# Successive mutations of a minibinder against a Lachnospiraceae DUF4303 protein

The target is a DUF4303 domain-containing protein from Lachnospiraceae.

Target sequence: MFDYKKFENDLVAAMETTLHNWAEEYDDIYILSLDCARDMTSVGMMANTEQHLNEESDAEDDDYWFYKYCEEEWELFEAGGLAKEISSYMRQYAEENDARFTDPETFEFTEEFDEHCDQMIDACERAIRRLRQSVHQDFPKLLLAFHIREYLDDEDRAEFFASVNSKEASKEYAAHIEDFN

Starting minibinder sequence: GLIEEIVEVIEELLDAIEEIEEDGDDEEAFDYAYNKARYELRKIAGINQYKNRRDGRRVHLPFTKDDGSMRFIDLDKVENIEEFEEILKEFYSQ

Predicted structure:
Amino acid sequence: MFDYKKFENDLVAAMETTLHNWAEEYDDIYILSLDCARDMTSVGMMANTEQHLNEESDAEDDDYWFYKYCEEEWELFEAGGLAKEISSYMRQYAEENDARFTDPETFEFTEEFDEHCDQMIDACERAIRRLRQSVHQDFPKLLLAFHIREYLDDEDRAEFFASVNSKEASKEYAAHIEDFN
Amino acid sequence: GLIEEIVEVIEELLDAIEEIEEDGDDEEAFDYAYNKARYELRKIAGINQYKNRRDGRRVHLPFTKDDGSMRFIDLDKVENIEEFEEILKEFYSQ
Repeated sequence: MFDYKKFENDLVAAMETTLHNWAEEYDDIYILSLDCARDMTSVGMMANTEQHLNEESDAEDDDYWFYKYCEEEWELFEAGGLAKEISSYMRQYAEENDARFTDPETFEFTEEFDEHCDQMIDACERAIRRLRQSVHQDFPKLLLAFHIREYLDDEDRAEFFASVNSKEASKEYAAHIEDFN
Repeated sequence: GLIEEIVEVIEELLDAIEEIEEDGDDEEAFDYAYNKARYELRKIAGINQYKNRRDGRRVHLPFTKDDGSMRFIDLDKVENIEEFEEILKEFYSQ
């Protein structure tokens, strides 16, 4: 059985370590995202800096919100180190339960897999809420995000964002989510 | 090796997409081809499986190295399998 509490604890450690390592080199990190693969086999941390955003776009440009909030365009990525260990555990579990999680005729995910995903999403969200508490003093303006491509719709994504960020940031995110989702 | 295994899966996916486009954009056939490729790529450890969220059918694949660096490859912007292979070789050789 997958150890969701271990997963949550390991995610907090990975995000804290990675953020502090990046902060040694970058003083203008404005956002950090935890991204999880749709098939629950990997996680990565992604972040952006004010400098990178301003180099790629201007606030008056049509694509500004895409560069601001779409993690695929950001400067900082970390899927190694502690994240690699977490992803290895995730992948091992998915492989061991392949017959329960994937229909062998259609390659579609099963209902049993969706139940696992719900637990994984809950753990990721708890980990990010814990991160907010532990880093708030040192990074009071840092935005925190969570995404699973092909799984979280705009409403779920924006709702979680609002639970870990200021009301002002949350309104901006929700107002522009169609531009970067 | 790893690159050859990835290339074989992607070649099969690209061939399937081409046939689907010639036959009138069957959504069920696309979903099958994509899901099969995703499943096979999972077996090739270390590959995240993402779609481009803007059109739902774009295949946007993240590749990572041991040092934590990552590159997304958008299959819609790759002309052929040989170009895809060269991009992978360049990324992994750095």

Every structure described here, and every gain, loss or lack of change in binding, is a computational estimate rather than a measurement.

## 1. A45G

A45 lies in a binder loop and grazes target R91. With A45G, the binder is predicted to bind more avidly, and this design becomes the template for further mutation.

G45 still only grazes R91. Binder D66 gains a backbone hydrogen bond with target K84, while binder N48 and H60 lose hydrogen bonds. These contacts do not explain the gain, although glycine may let the loop settle more comfortably.

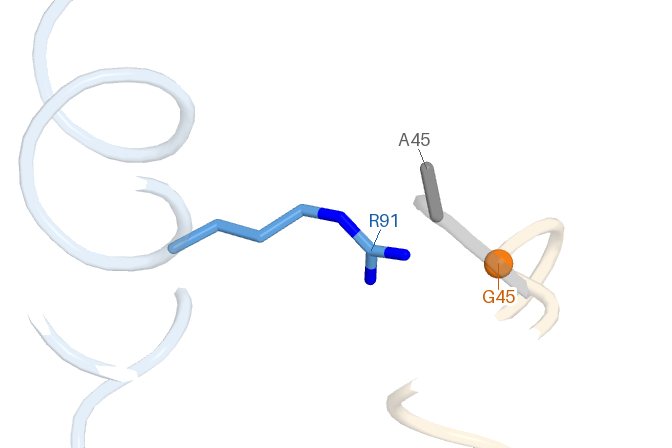
A45G beside target R91, with the old side chain in gray, the new in orange and target residues in blue. These views use one predicted model apiece and draw its polar contacts as dashes; the text follows the consensus of the predictions, so the two can differ.

## 2. Y39F/K43H/R53D

In the binder's second helix, Y39 lies against target D98, T102 and F107, hydrogen-bonding to D98, while K43 forms a salt bridge with D98. Loop residue R53 pairs with target E72. Predicted binding after Y39F/K43H/R53D is improved, and all three mutations enter the template.

The binder repositions. F39 keeps the packing without the hydroxyl, H43 hydrogen-bonds to target E95, and D53 has no lasting partner. The lost salt bridges appear dispensable, but no single mutation can be credited.

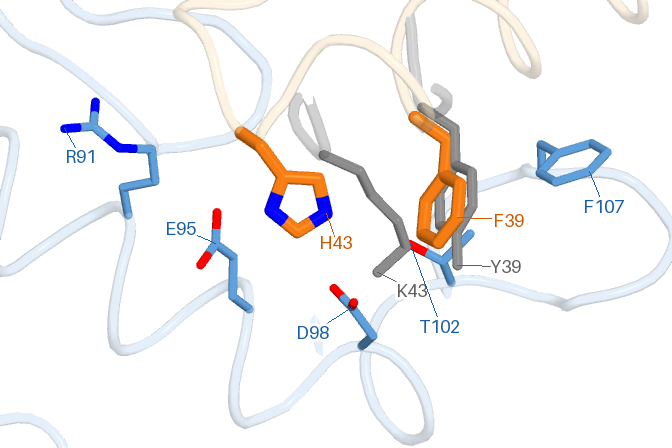
Y39F/K43H with target R91, E95, D98, T102 and F107.

## 3. N52Y/R54K/M70K/F72K

Binder loop residues N52 and R54 respectively brush target N181 and rest on target F66. In the third strand, M70 covers target M46 and F77, and F72 meets target M46 and E72. N52Y/R54K/M70K/F72K is expected to render the binder far less potent than the template, which is retained.

No reliable binding arrangement emerges. Placing two charged lysines against the hydrophobic patch around target M46 is a plausible cause.

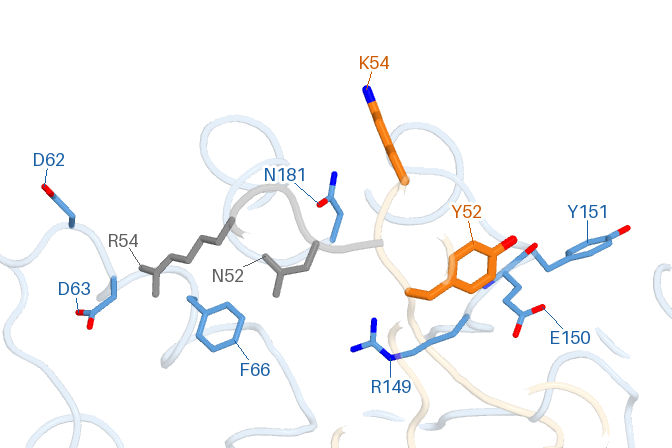
N52Y/R54K overlaid on the template's pose, near target F66, R149, E150 and N181.

## 4. R42Q/M70I/I73V

The binder's helical R42 forms a salt bridge with target D98, M70 covers target M46 and F77, and I73, on the same strand, has no stable target contact. With R42Q/M70I/I73V, the binder is predicted to bind far less avidly, so the template stands.

The complex cannot be modelled with confidence. The mutations remove a charge and reshape two hydrophobic side chains, but their effects cannot be separated.

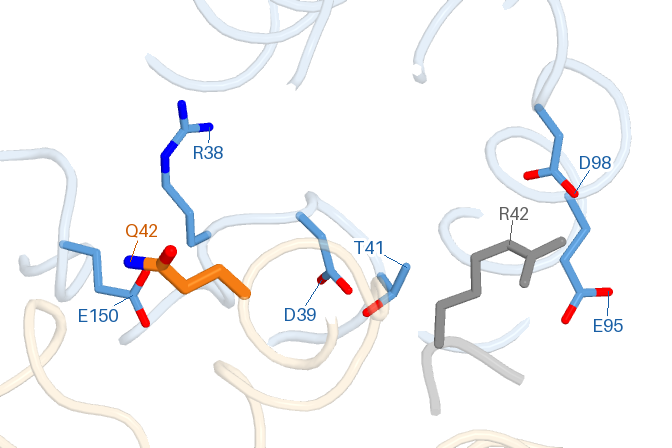
R42Q overlaid on the template's pose, near target D39, T41, E95 and D98.

## 5. K36Y/H43F/D67Y/S69D

On the binder's second helix, K36 leans on target F107 and H43 hydrogen-bonds to target E95. Binder D67, in a loop, and S69, in the third strand, skim target E78 and F77 respectively. Predicted binding after K36Y/H43F/D67Y/S69D is sharply reduced, and the design is set aside.

Its placement is uncertain. Phenylalanine cannot hydrogen-bond to the acidic residues facing position 43, which may contribute.

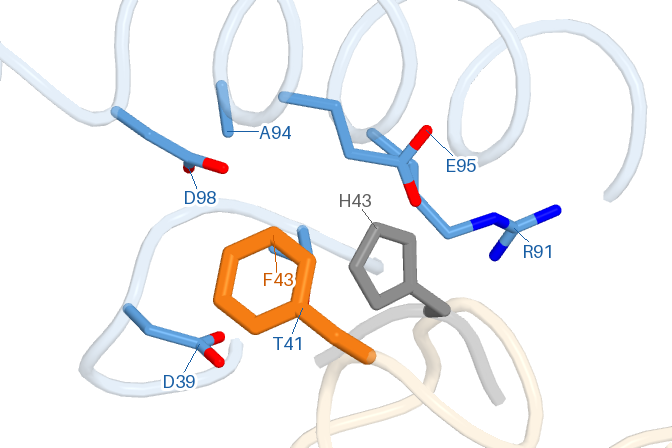
H43F overlaid on the template's pose, near target R91, A94, E95 and D98.

## 6. K36I/K51Y/D53Y

Binder K36 rests on target F107, K51 in the first strand grazes target N181, and loop residue D53 has no steady partner. K36I/K51Y/D53Y is expected to render the binder much less potent than the template, which is kept.

No dependable pose is found, and the few original contacts explain little. This design and the previous one both replace K36, which suggests, without establishing, that its long, flexible side chain matters.

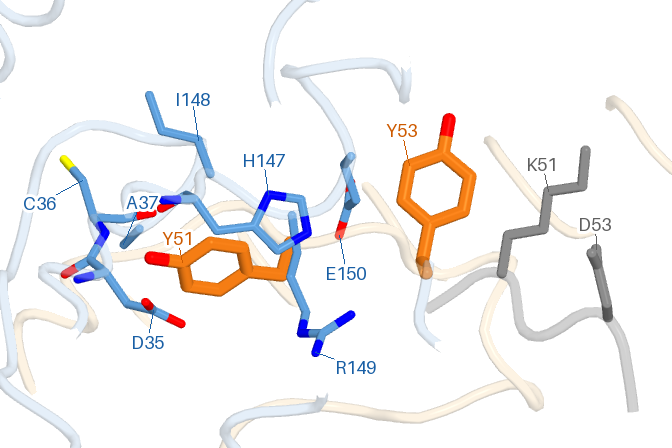
K51Y/D53Y overlaid on the template's pose, near target D35, A37, R149 and E150.

## 7. Y32L/N35L/Y50L

In the binder's second helix, Y32 contacts target T106 and F107, and N35 adjoins F107. Y50, in the first strand, hydrogen-bonds to target E72 and lies along target R149. With Y32L/N35L/Y50L, the modelled binder binds far less avidly, and the mutations are dropped.

L32 keeps both partners and L35 adds target E108, but L50 merely brushes target E150. Position 50 is the likeliest source of the loss, since leucine offers neither a hydroxyl for glutamate nor a flat ring for arginine.

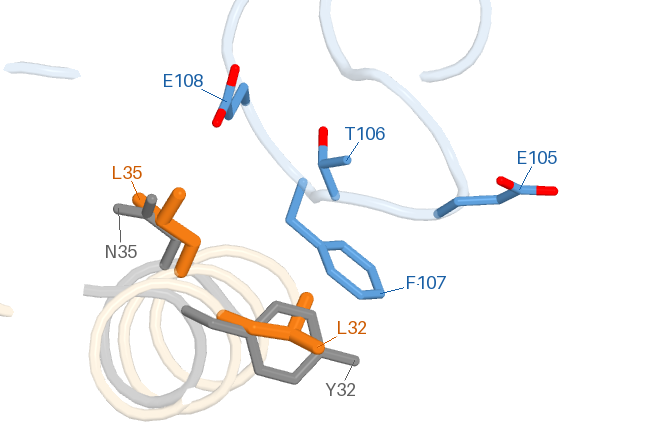
Y32L/N35L with target E105, T106, F107 and E108.

## 8. Y34F/K51E/D53P

The binder's helical Y34 touches and hydrogen-bonds to target E150, whereas K51 only skims target N181 and D53 makes no lasting contact. Predicted binding after Y34F/K51E/D53P is reduced, leaving the template in place.

F34 loses hold of E150, E51 brings a like charge near it, and P53 remains unengaged. Both the missing hydroxyl and charge repulsion could be responsible.

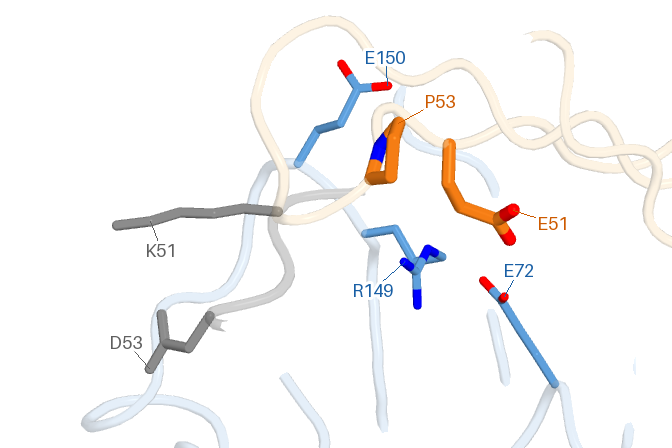
K51E/D53P near target E72, R149 and E150, with the old binder overlaid on the new pose.

## 9. R42Q/N48H/D53Q/P62Q

Binder R42 pairs with target D98, and N48, in the first strand, lightly touches target R38 and E150. Neither D53 nor P62, in the second strand, engages the target steadily. R42Q/N48H/D53Q/P62Q is expected to render the binder far more potent than the template, which it replaces.

The binder shifts, and all four new residues find partners on the target. Q42 meets D39 and T41 and makes a backbone hydrogen bond with R91. H48 sits against A37 and S42 and hydrogen-bonds to D39. Q53 reaches N181, and Q62 hydrogen-bonds to D35 and R149, as suits an amide that both donates and accepts. Binder H43 now bonds to target D98.

This wider polar network probably underlies the gain. R42Q also appears in design 4, so its presence alone does not decide the outcome.

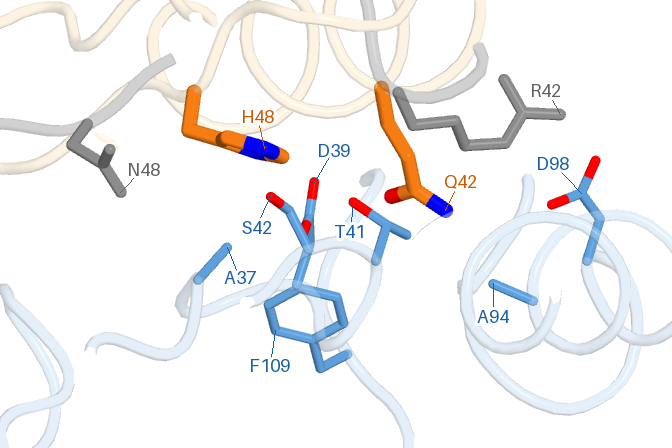
R42Q/N48H with target A37, D39, T41, S42 and D98.

## 10. F63L

F63, in the binder's second strand, has no persistent target contact. With F63L, the binder is predicted to bind much as before, and the template keeps F63.

L63 is equally uninvolved, so exchanging these hydrophobic residues presumably leaves the interface undisturbed.

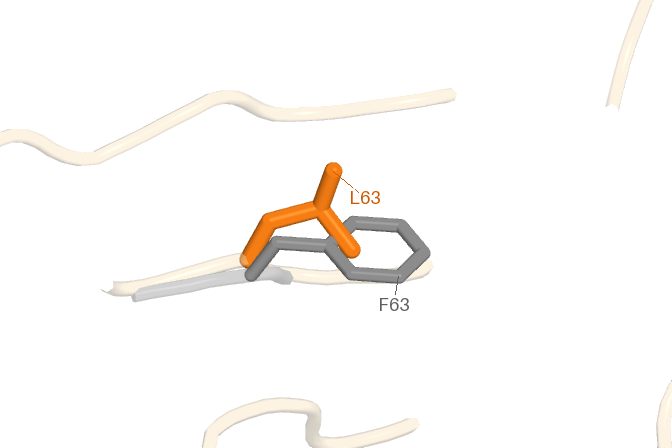
F63L, with no target residue close enough to be drawn.

## 11. Y32K/R38K/H48N/F72H

Binder Y32 lies against target T106 and F107, while R38, on the same helix, hydrogen-bonds to the backbone of target F107 and contacts F109. Binder H48 bonds to target D39, and F72 spans target M46, E72 and R149. Predicted binding after Y32K/R38K/H48N/F72H is greatly reduced, and the template is unchanged.

The binder has no well-defined placement. Several anchors may weaken together, among them the nonpolar ring over target M46, which design 3 also removes.

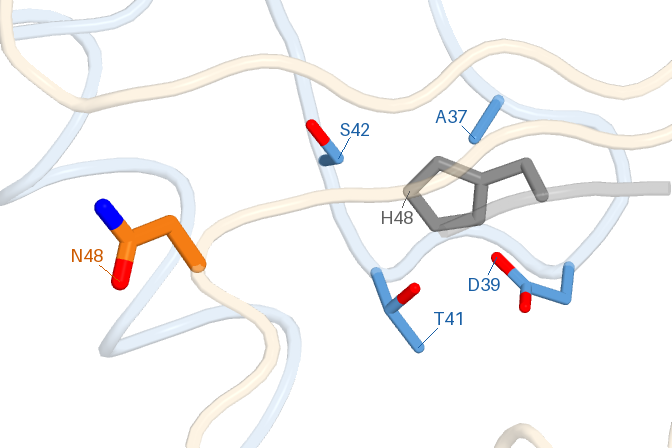
H48N overlaid on the template's pose, near target A37, D39, T41 and S42.

## 12. F39Y/R54K/D67S

Binder F39 nestles against target D98, T102 and F107. Binder R54 forms a salt bridge with target D154 and bonds to the backbone of N181, while binder D67 grazes target E78. F39Y/R54K/D67S is expected to leave the binder about as potent as the template, and is not adopted.

Y39 restores the hydrogen bond to D98, K54 bonds instead to the backbone of target E178, and S67 remains peripheral. Either ring seems acceptable at 39, and R54K alone is unlikely to explain design 3.

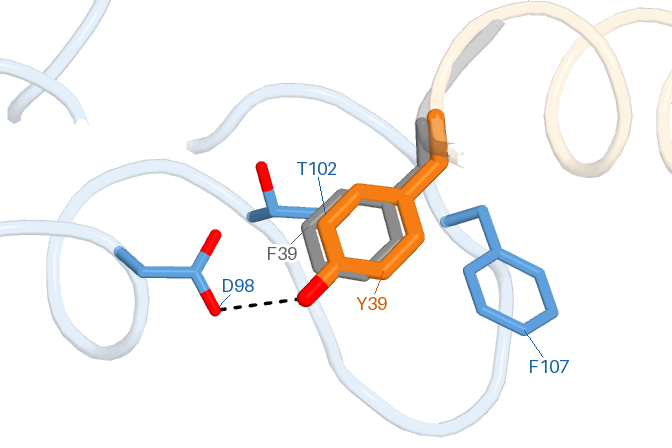
F39Y with target D98, T102 and F107.

## 13. F39Y/H43K/M70I

Binder F39 contacts target D98, T102 and F107; H43 hydrogen-bonds to D98 and makes a backbone bond with target R91; and M70 covers target G44, M46 and F77. With F39Y/H43K/M70I, the modelled binder binds about as avidly as before, so the template stays.

Y39 hydrogen-bonds to D98, K43 forms a salt bridge with it, and I70 lies on target F77 and A79. Binder Q62 loses its bond to target D35, so gains and losses may cancel. Isoleucine at 70 appears tolerable in this setting, despite design 4.

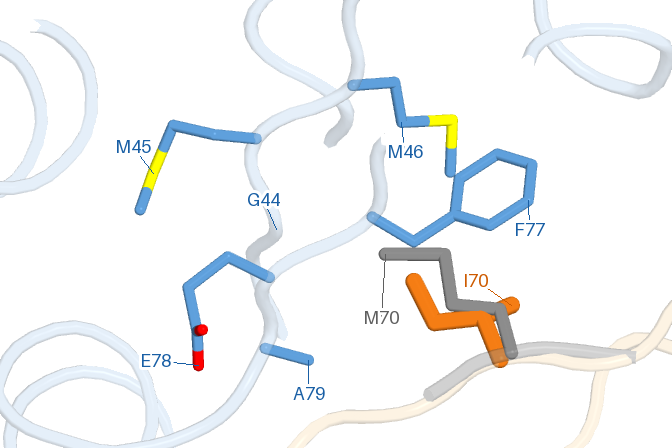
M70I with target G44, M46, F77 and A79.

## 14. F39V/H48G/K51Y/R54S

Binder F39 touches target D98, T102 and F107, and H48 engages target A37, D39 and S42. Binder K51 now lies against target E150 with a backbone hydrogen bond, and R54 holds target D154 and N181. Predicted binding after F39V/H48G/K51Y/R54S is greatly reduced, and the design is not carried forward.

The binder moves. V39 reaches only F107, G48 scarcely meets S42, and S54 disengages, while Y51 preserves the E150 contacts. The three shortened side chains probably account for the loss.

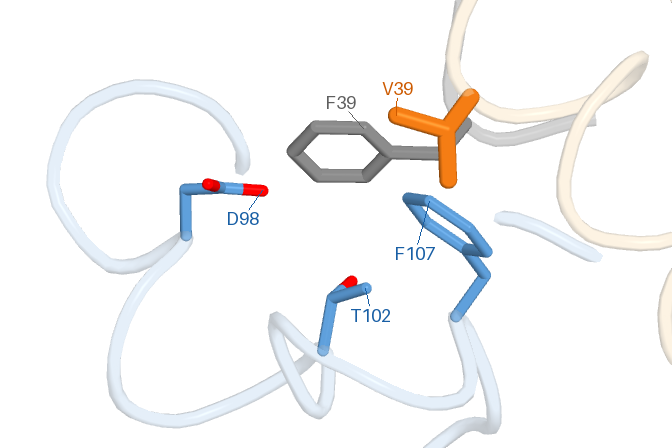
F39V with target D98, T102 and F107.

## 15. Y32F/R38Y/Y50D/Q62L

Binder Y32 and R38 grip the target loop spanning T106 to F109. Binder Y50 hydrogen-bonds to target E72 and adjoins R149, and binder Q62 bonds to target D35 and R149. Y32F/R38Y/Y50D/Q62L is expected to render the binder far less potent than the template, which is retained.

No credible complex results. Aspartate at 50 could repel E72, and leucine at 62 cannot make glutamine's side-chain bonds, though neither effect is isolated.

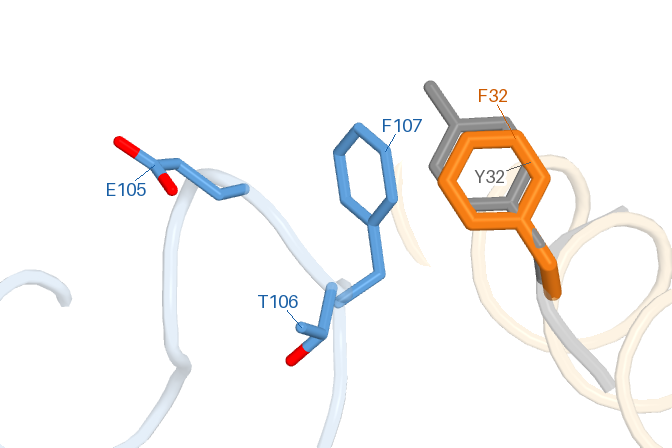
Y32F overlaid on the template's pose, near target E105, T106 and F107.

## What the predictions favor

Design 9 is the best overall, with a confidently modelled interface and far better predicted binding than the start. It carries Y39F/R42Q/K43H/A45G/N48H/R53Q/P62Q.

Its sequence is: GLIEEIVEVIEELLDAIEEIEEDGDDEEAFDYAYNKARFELQHIGGIHQYKNQRDGRRVHLQFTKDDGSMRFIDLDKVENIEEFEEILKEFYSQ

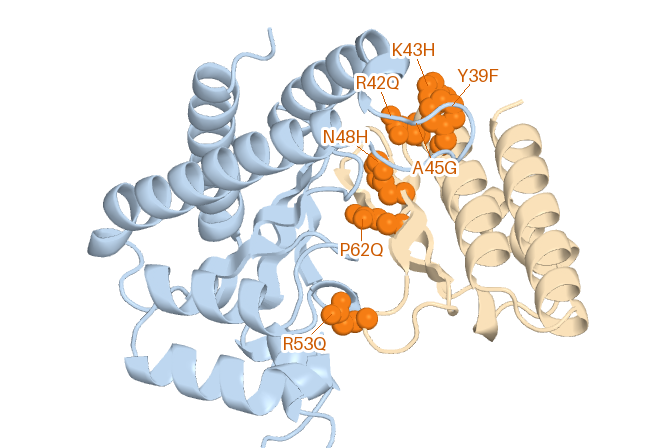
The final complex, with the target in pale blue, the binder in pale orange and side chains that differ from the start as orange spheres.

Because most mutations come in groups, these preferences are largely inferred. The predictions favor two nonpolar anchors. Around target F107, binder Y32, N35, K36 and R38 are joined by phenylalanine or tyrosine at 39. Over target M46 and F77, the binder does best with phenylalanine at 72 and methionine or isoleucine at 70.

Elsewhere, this acidic surface favors hydrogen-bond donors. These are binder Y34 for target E150, histidine or lysine at 43 for D98, H48 for D39, Y50 for E72, and Q62 for D35 and R149. Glutamines at binder positions 42 and 53, glycine at 45 and a basic residue at 54 complete the preferred set.

The predictions argue against charged or polar residues over the target's M46 patch, acidic residues at binder positions 50 and 51, removal of the tyrosine hydroxyls at 34 and 50, and very short side chains at 39, 48 and 54.